# Reshaping a minibinder for a bacterial cyclic nucleotide-binding protein

The target is a bacterial cyclic nucleotide-binding protein: MALDDDIALLARVPLFASLGGEPVRLLAFSAETRFLRAGDVLFKEGQAADCGYVIGEGRISLTNDGGLTDHLAGPGSLIGEMALIIETLRPATATARDPVTVLRIPRALFRRVLTEFPDAAQRVHEDFREKMRATTADLLRVGRLFERG

The starting minibinder is: MEELLNKLEKKYNESKDPAEKFVLLLSIIILKVIKELGLPGDEFEEAIYYLFKNFSPEKAAKIFQSVAPRFI

Here is the predicted structure of the unmutated complex.
Amino acid sequence: MALDDDIALLARVPLFASLGGEPVRLLAFSAETRFLRAGDVLFKEGQAADCGYVIGEGRISLTNDGGLTDHLAGPGSLIGEMALIIETLRPATATARDPVTVLRIPRALFRRVLTEFPDAAQRVHEDFREKMRATTADLLRVGRLFERG
Amino acid sequence: MEELLNKLEKKYNESKDPAEKFVLLLSIIILKVIKELGLPGDEFEEAIYYLFKNFSPEKAAKIFQSVAPRFI
Repeated sequence: MALDDDIALLARVPLFASLGGEPVRLLAFSAETRFLRAGDVLFKEGQAADCGYVIGEGRISLTNDGGLTDHLAGPGSLIGEMALIIETLRPATATARDPVTVLRIPRALFRRVLTEFPDAAQRVHEDFREKMRATTADLLRVGRLFERG
Repeated sequence: MEELLNKLEKKYNESKDPAEKFVLLLSIIILKVIKELGLPGDEFEEAIYYLFKNFSPEKAAKIFQSVAPRFI
């Protein structure tokens, strides 16, 4: 993909949009494009994760052993967002459902961008802070709704 | 926080139940993000305890998927 197309794609991702134009251009310039055929596995559940992926074209299904999740992600989606922040394992297997193009964003690249742009890093930190608080509250709220009473 | 994280990682490595492993791994991921960002973890620790006490692993997994799909 052309660099301008990659910039536009990354700007659609809320996490990257909050960084601003210059950080997004650095990500787009440095990211690696990958192509998958339908049925190709991008990563398997339990594998070490060192990167996230932004879908440019096609759809990827996220599944786990036992069928507990079956989420279909399309263009503009960021898969493996937390792997940009921490060392972790993949909680699901990512399989291409049709021909897929992704931009690979290594954790090291994301960290370099945050180092190079401290104001953007502060915005990302505050965004995650609020999302973690909201997630915790929602787990308790939704859990109580799931009880049969 | 470090004590709970170590306990969850041990249980994840020992578990043979896919649903339990999924919930444990998501809990570990969120705790690690909280730790990395220097955020207080008390409320999330309480949420984990509540979920494991009150739900089967399968139901807890659905709750996580409903609330926090971006962690998958």

Every structure and outcome here is a computed prediction, and none is a laboratory measurement.

Design 1. With the starting binder as the baseline, L26I and I30F change its second helix, where Leu26 rests on target Pro91 and Ile30 just grazes target Met132 and Thr135. The design ranks about level with the baseline. Ile26 keeps the proline contact and Phe30 lies against target Met82, Met132 and Thr135, but contacts slip in the binder's fourth helix. Neither swap is kept.

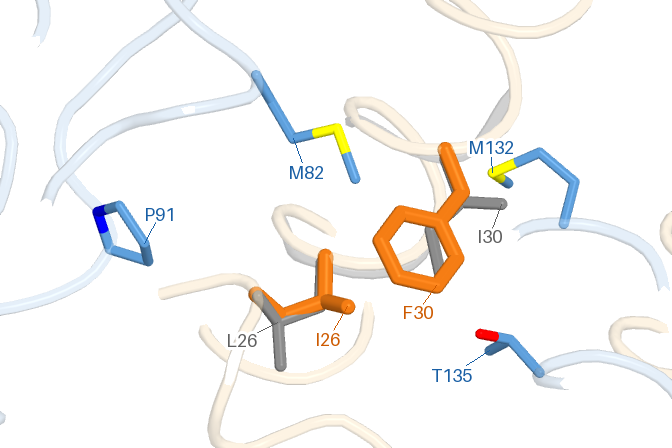
I30F and L26I near target Met82, Pro91, Met132 and Thr135, with old side chains in gray, new ones in orange and target residues in blue. Here and below, any dashes link polar atoms that lie close in one sampled model; the text goes by what most predictions agree on, which may be fewer bonds.

Design 2. L37M replaces a second-helix leucine that touches target His125 and Phe128 and makes a backbone hydrogen bond to His125. The swap is predicted to be harmless, with no gain. Methionine reaches the same rings without the hydrogen bond, suggesting that a flexible hydrophobic chain is enough here. Leu37 stays.

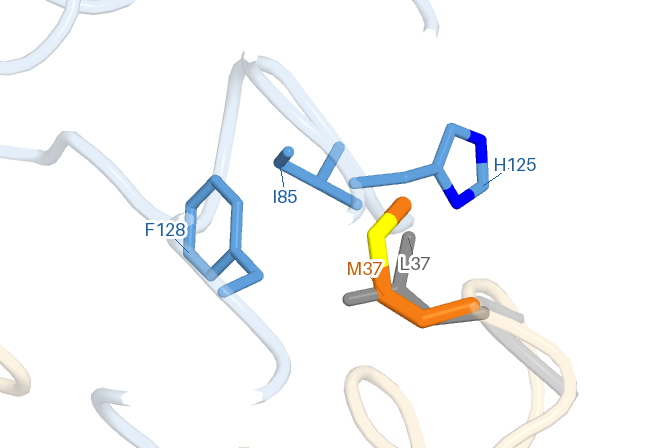
L37M beside target Ile85, His125 and Phe128.

Design 3. F22N and V67A shrink side chains in the second and fourth helices. Phe22 covers target Asn64, Leu68 and Pro91, while Val67 meets target Thr135, Asp138, Leu139 and Val142. The modelled interface holds steady. Asn22 trades the proline contact for a hydrogen bond to Asn64, which may compensate, and Ala67 gives up only Thr135. The baseline stands.

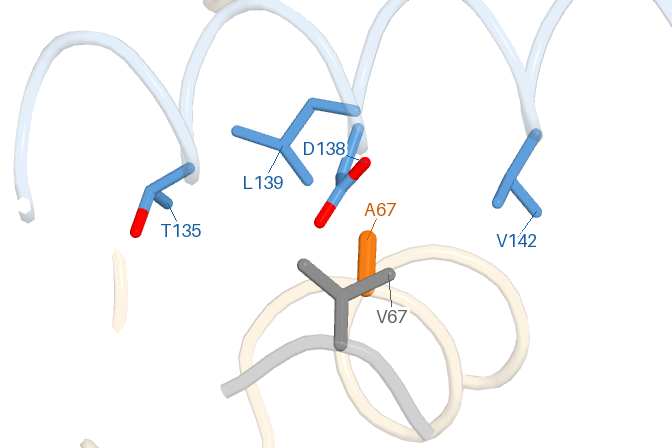
V67A with target Thr135, Asp138, Leu139 and Val142.

Design 4. P18Y and V33W put aromatics into the second helix. Pro18 touches target Asp65, and Val33 sits among target Met82, Ile86 and Met132. This design ranks far worse and is dropped. Tyr18 adds target Gly66, while Trp33 leaves Ile86 and reaches Ile85 and Phe128. Tryptophan may crowd a site suited to valine, though the proline swap could also be responsible.

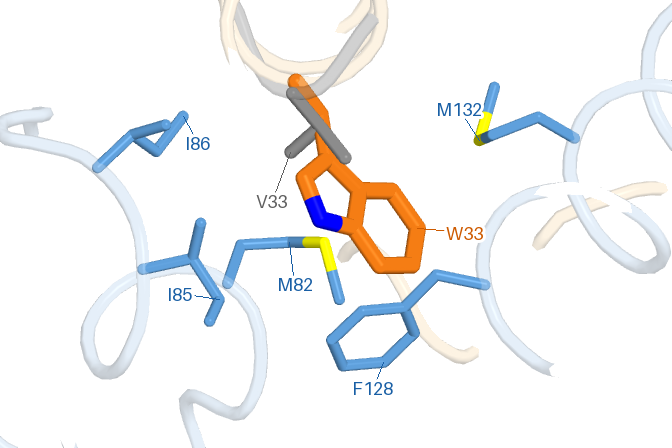
V33W among target Met82, Ile85, Ile86, Phe128 and Met132.

Design 5. A19G alters a second-helix alanine that brushes target Leu68, and F71M replaces a fourth-helix ring lying against target Met82, Met132 and Thr135. The result is essentially a tie, so neither is adopted. Gly19 remains marginal and Met71 retains only Met82. New contacts elsewhere, including binder Ile72 with target Leu62, may offset the loss.

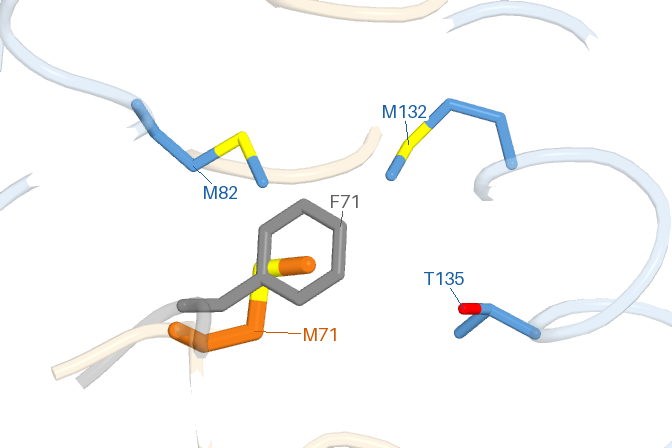
F71M near target Met82, Met132 and Thr135.

Design 6. L39M falls in the loop after the second helix, where Leu39 leans on target Arg129 and Met132. The ranking hardly moves. Methionine finds the same partners, probably doing the same hydrophobic job, and the baseline keeps its leucine.

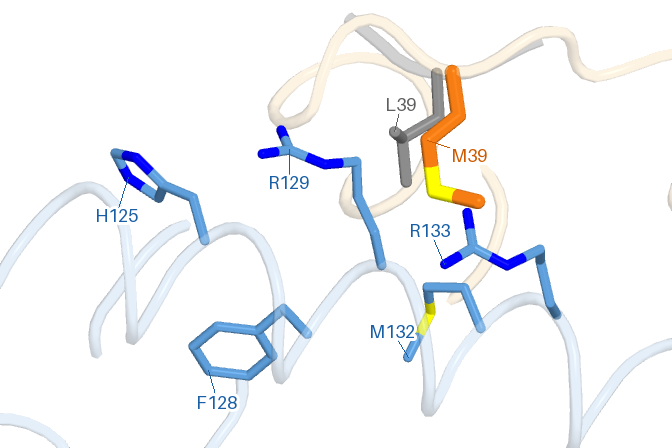
L39M with target His125, Phe128, Arg129, Met132 and Arg133.

Design 7. S66N changes a fourth-helix serine that has no consistent contact with the target. The swap is predicted to be neutral and is left behind. Asparagine finds no lasting partner either, which likely explains the indifference.

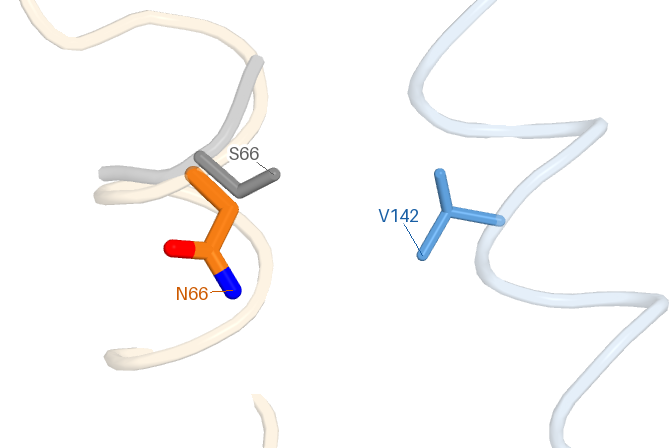
S66N and target Val142.

Design 8. F71Y adds a hydroxyl to the binder ring that contacts target Met82, Met132 and Thr135. The design scores about even with the baseline. Tyr71 keeps those neighbours and hydrogen bonds to Thr135, while binder Arg70 loses its salt bridge to target Glu81. A new hydrogen bond need not pay off, since polar groups must shed water to form it. Phe71 remains.

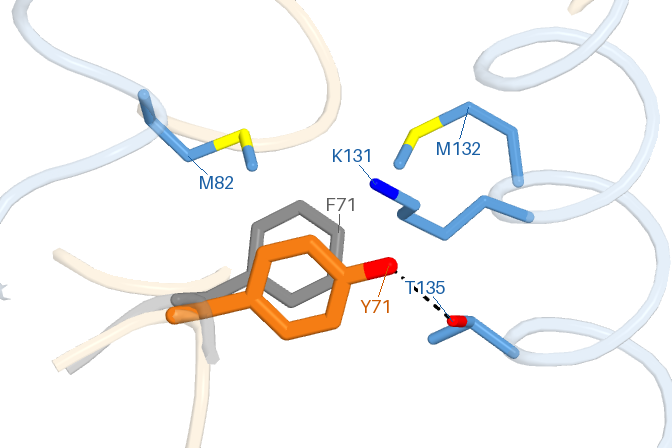
F71Y beside target Met82, Lys131, Met132 and Thr135.

Design 9. I29L moves the branch point of a second-helix side chain nestled against target Met82, Ile86, Thr88 and Pro91. Predicted binding is little changed. Leucine misses Pro91 but holds the rest, so this patch appears to accept either shape. The swap is not carried forward.

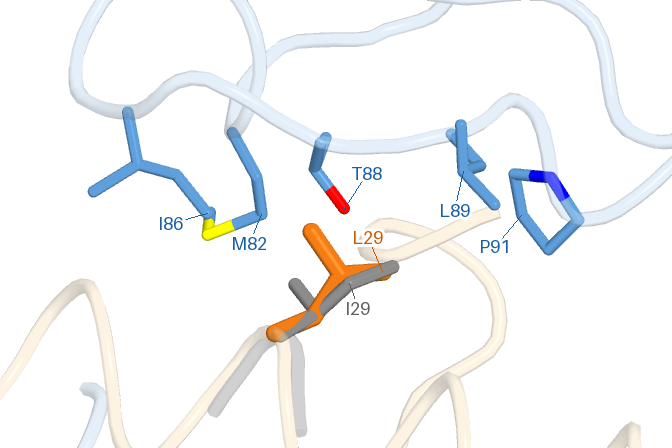
I29L with target Met82, Ile86, Thr88, Leu89 and Pro91.

Design 10. K32Y removes a second-helix lysine that lies along target Ile86 and hydrogen bonds to the backbone of target Glu87. The design ranks alongside the baseline, which is retained. Tyrosine preserves only the Ile86 contact, hinting that the hydrogen bond is dispensable.

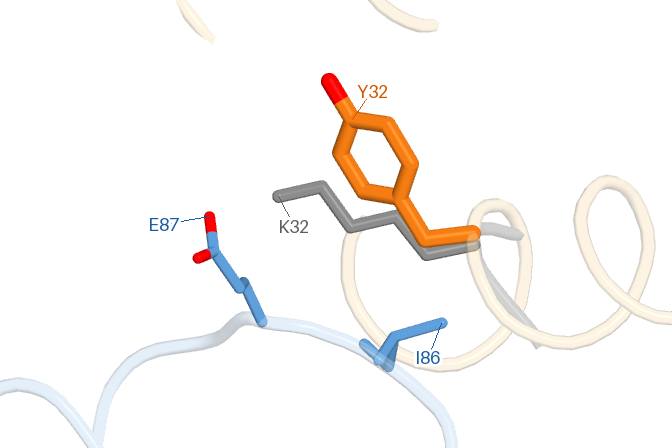
K32Y next to target Ile86 and Glu87.

Design 11. Y12A and F55L remove binder aromatics. Tyr12, in the first helix, touches target Leu89, and Phe55, in the loop after the third helix, lies over target Gly143, Phe146 and Glu147. The modelled interface deteriorates, and both swaps are discarded. Neither replacement stays in touch with the target, and binder Leu25 also loses Leu89. The rings plausibly secure the edges of the interface, though their separate contributions are unknown.

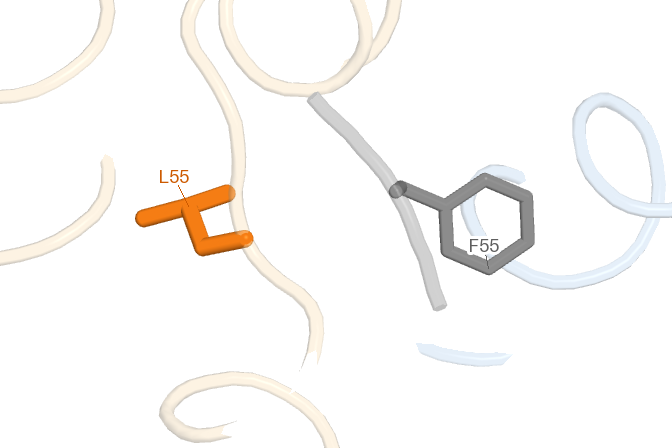
F55L, with the old binder laid onto the new pose and no target residue near enough to draw.

Design 12. R70I replaces a fourth-helix arginine that forms a salt bridge with target Glu81 but also sits against the positively charged target Lys131. The modelled interface is no better and no worse. Isoleucine touches target Met82 and Lys131, and losing an attraction along with a repulsion may roughly cancel out. Arg70 is kept.

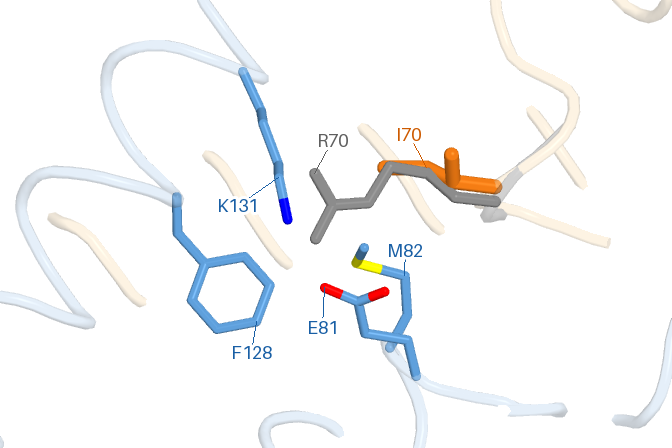
R70I among target Glu81, Met82, Phe128 and Lys131.

Design 13. L26N puts a polar side chain where binder Leu26 meets target Pro91. The swap is predicted to be harmless but brings no advantage. Asn26 has no stable target contact, so this leucine seems to contribute little. The baseline is unchanged.

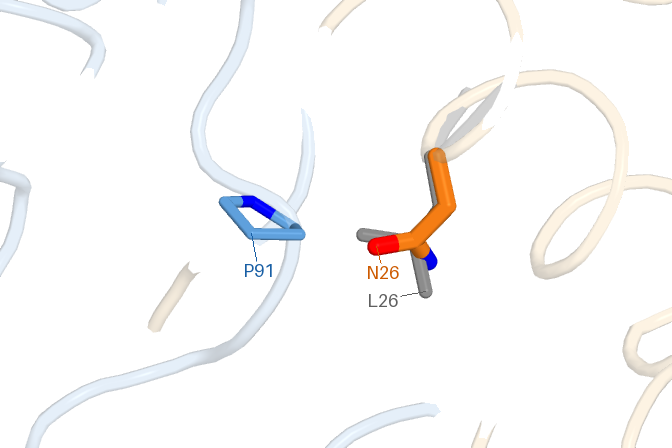
L26N near target Pro91.

Design 14. V33Y enlarges the binder valine set among target Met82, Ile86 and Met132, while K59L replaces a fourth-helix lysine touching target Phe146. The pair scores below the baseline and is set aside. Leu59 keeps its partner, but Tyr33, like tryptophan before it, exchanges Ile86 for Ile85 and Phe128. Binder Val67 also loses target Asp138 and Val142. Crowding at position 33 would fit both aromatics, although neither was tried alone.

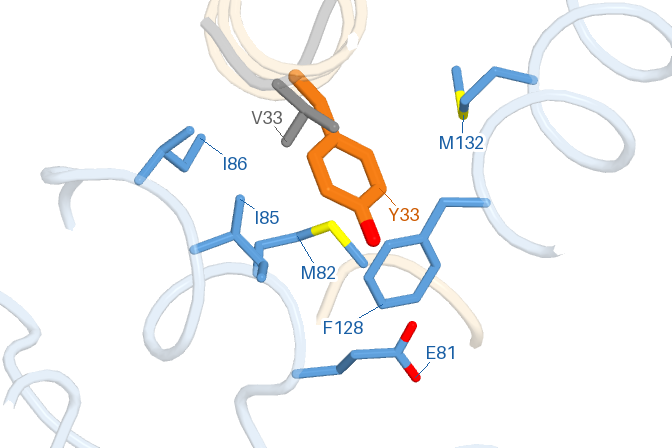
V33Y with target Glu81, Met82, Ile85, Ile86, Phe128 and Met132.

Design 15. L37K charges the binder position facing target His125 and Phe128. Y50P replaces a third-helix tyrosine that lies along target Gly143, Arg144 and Glu147, hydrogen bonding to the Arg144 backbone and to Glu147. The design is predicted to bind far worse and goes no further. Lys37 touches only target Ile85, Pro50 scarcely reaches the target, and binder Phe55 loses Gly143 and Phe146. A charge beside hydrophobic residues and a proline within a helix are both plausible causes.

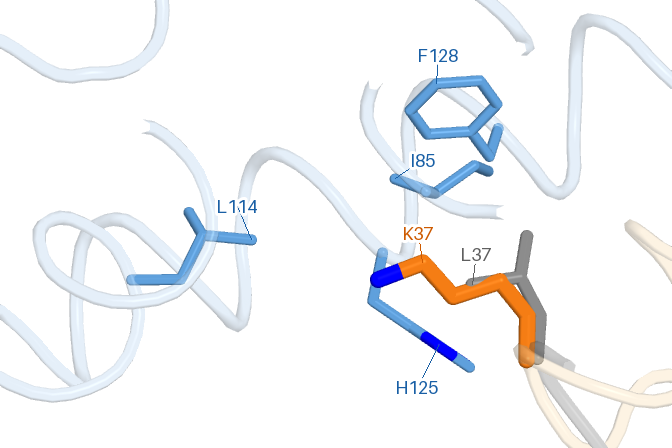
L37K near target Ile85, Leu114, His125 and Phe128.

Design 16. D17N and L39F both alter binder loops. Asp17 has no regular target partner, while Leu39 contacts target Arg129 and Met132. The modelled interface improves, and this becomes the baseline. Asn17 still makes no steady contact, but Phe39 keeps leucine's partners and extends to target His125 and Phe128. A broad ring covering more of this hydrophobic surface is the likelier explanation, though removing the charge at position 17 could contribute.

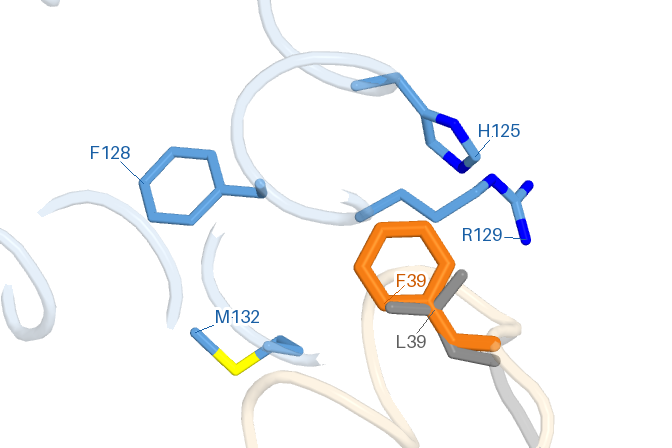
L39F with target His125, Phe128, Arg129 and Met132.

Design 17. L37F and F39Y revisit that corner. In the new baseline, Leu37 touches target Ile85, His125 and Phe128, with a backbone hydrogen bond to His125, and Phe39 spans target His125, Phe128, Arg129 and Met132. The design ranks worse, so both swaps are dropped. Phe37 keeps its neighbours but loses the hydrogen bond, as methionine did without penalty. Tyr39 leaves His125 and Phe128 and picks up target Arg133. The adjacent rings may compete for room, or the hydroxyl may prefer a more polar spot.

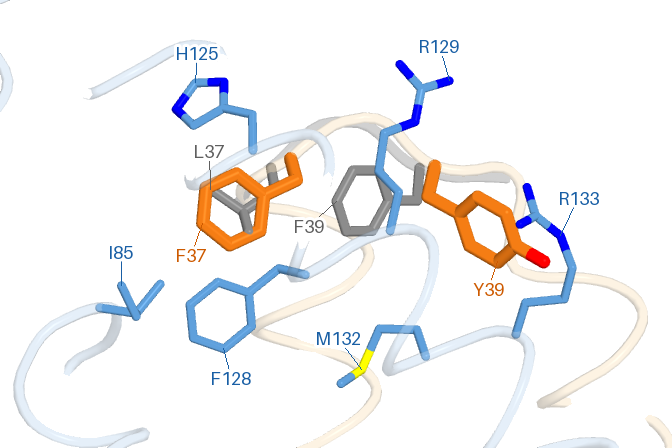
F39Y and L37F with target Ile85, His125, Phe128, Arg129, Met132 and Arg133.

Design 18. Q65K and V67F change the fourth helix, where Gln65 skims target Leu68 and Thr69, and Val67 meets target Thr135, Asp138, Leu139 and Val142. The design scores on a par with the baseline and is not adopted. Lys65 settles against Leu68, and Phe67 retains all but Val142. Together with the earlier alanine, this suggests position 67 tolerates a range of sizes.

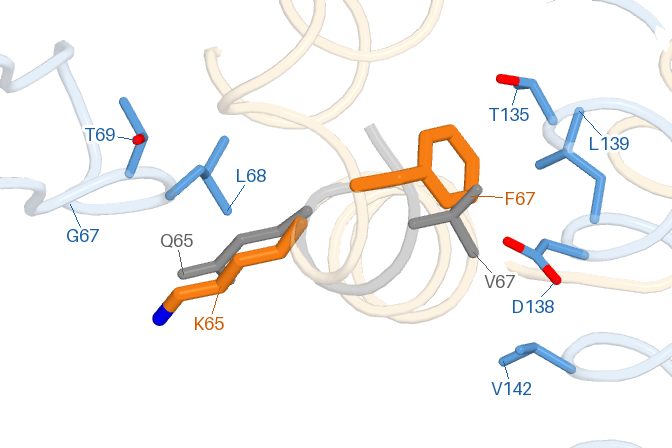
V67F and Q65K with target Gly67, Leu68, Thr69, Thr135, Asp138, Leu139 and Val142.

Design 19. A47V enlarges a third-helix alanine that touches target Leu140. The swap is predicted to be helpful and joins the baseline. Val47 contacts target Leu139 instead, and binder Ile30 now lies against target Met132 and Thr135. The added methyl groups probably fill space along the target helix and adjust how the binder sits.

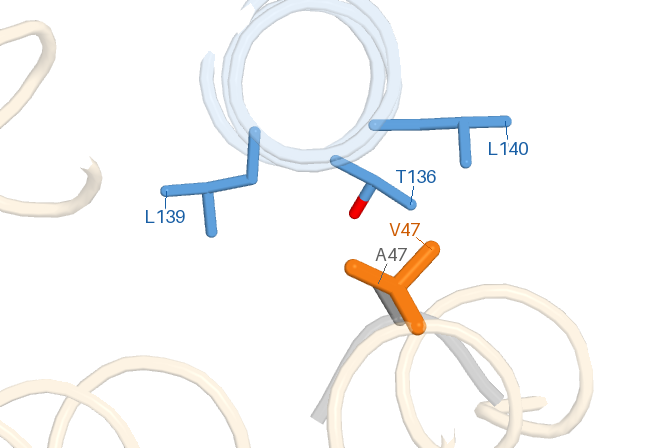
A47V beside target Thr136, Leu139 and Leu140.

Design 19 is the best overall. It carries D17N, L39F and A47V, ranks far better than the start, and has a confidently predicted interface.

Its sequence is: MEELLNKLEKKYNESKNPAEKFVLLLSIIILKVIKELGFPGDEFEEVIYYLFKNFSPEKAAKIFQSVAPRFI

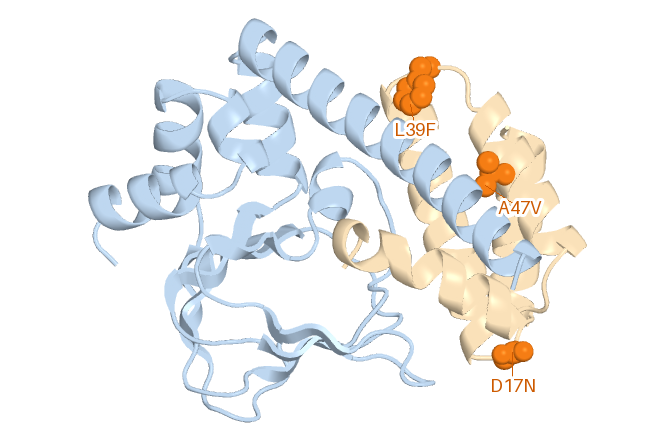
The whole final complex, with the target in pale blue, the binder in pale orange and the changed side chains as orange spheres.

For this target, the predictions favor a mainly hydrophobic face covering the patch around Met82 and Ile86 and the helical stretch from His125 to Glu147. On the binder, that means aliphatic side chains at 29 and 30, a compact valine at 33, and leucine or methionine at 37, facing target His125 and Phe128. Valine at 47, against target Leu139, is the only gain traced to a single swap. Phenylalanine at 39 is favored in company with Asn17, although in the final model its ring touches only target Arg129 and Met132.

The predictions also support keeping the binder's outer aromatics: Tyr12 on target Leu89, and Tyr50 and Phe55 around target Gly143 and Glu147. Binder positions 26, 32, 66, 67, 70 and 71 look more forgiving, and individual hydrogen bonds or salt bridges there make little apparent difference.

The changes to avoid all come from paired swaps, so the blame is provisional. They are large rings at 33 (tried with P18Y or K59L), lysine at 37 with proline at 50, phenylalanine at 37 with tyrosine at 39, and loss of the rings at 12 and 55. Overall, the models favor modest added hydrophobic bulk where the target has room for it.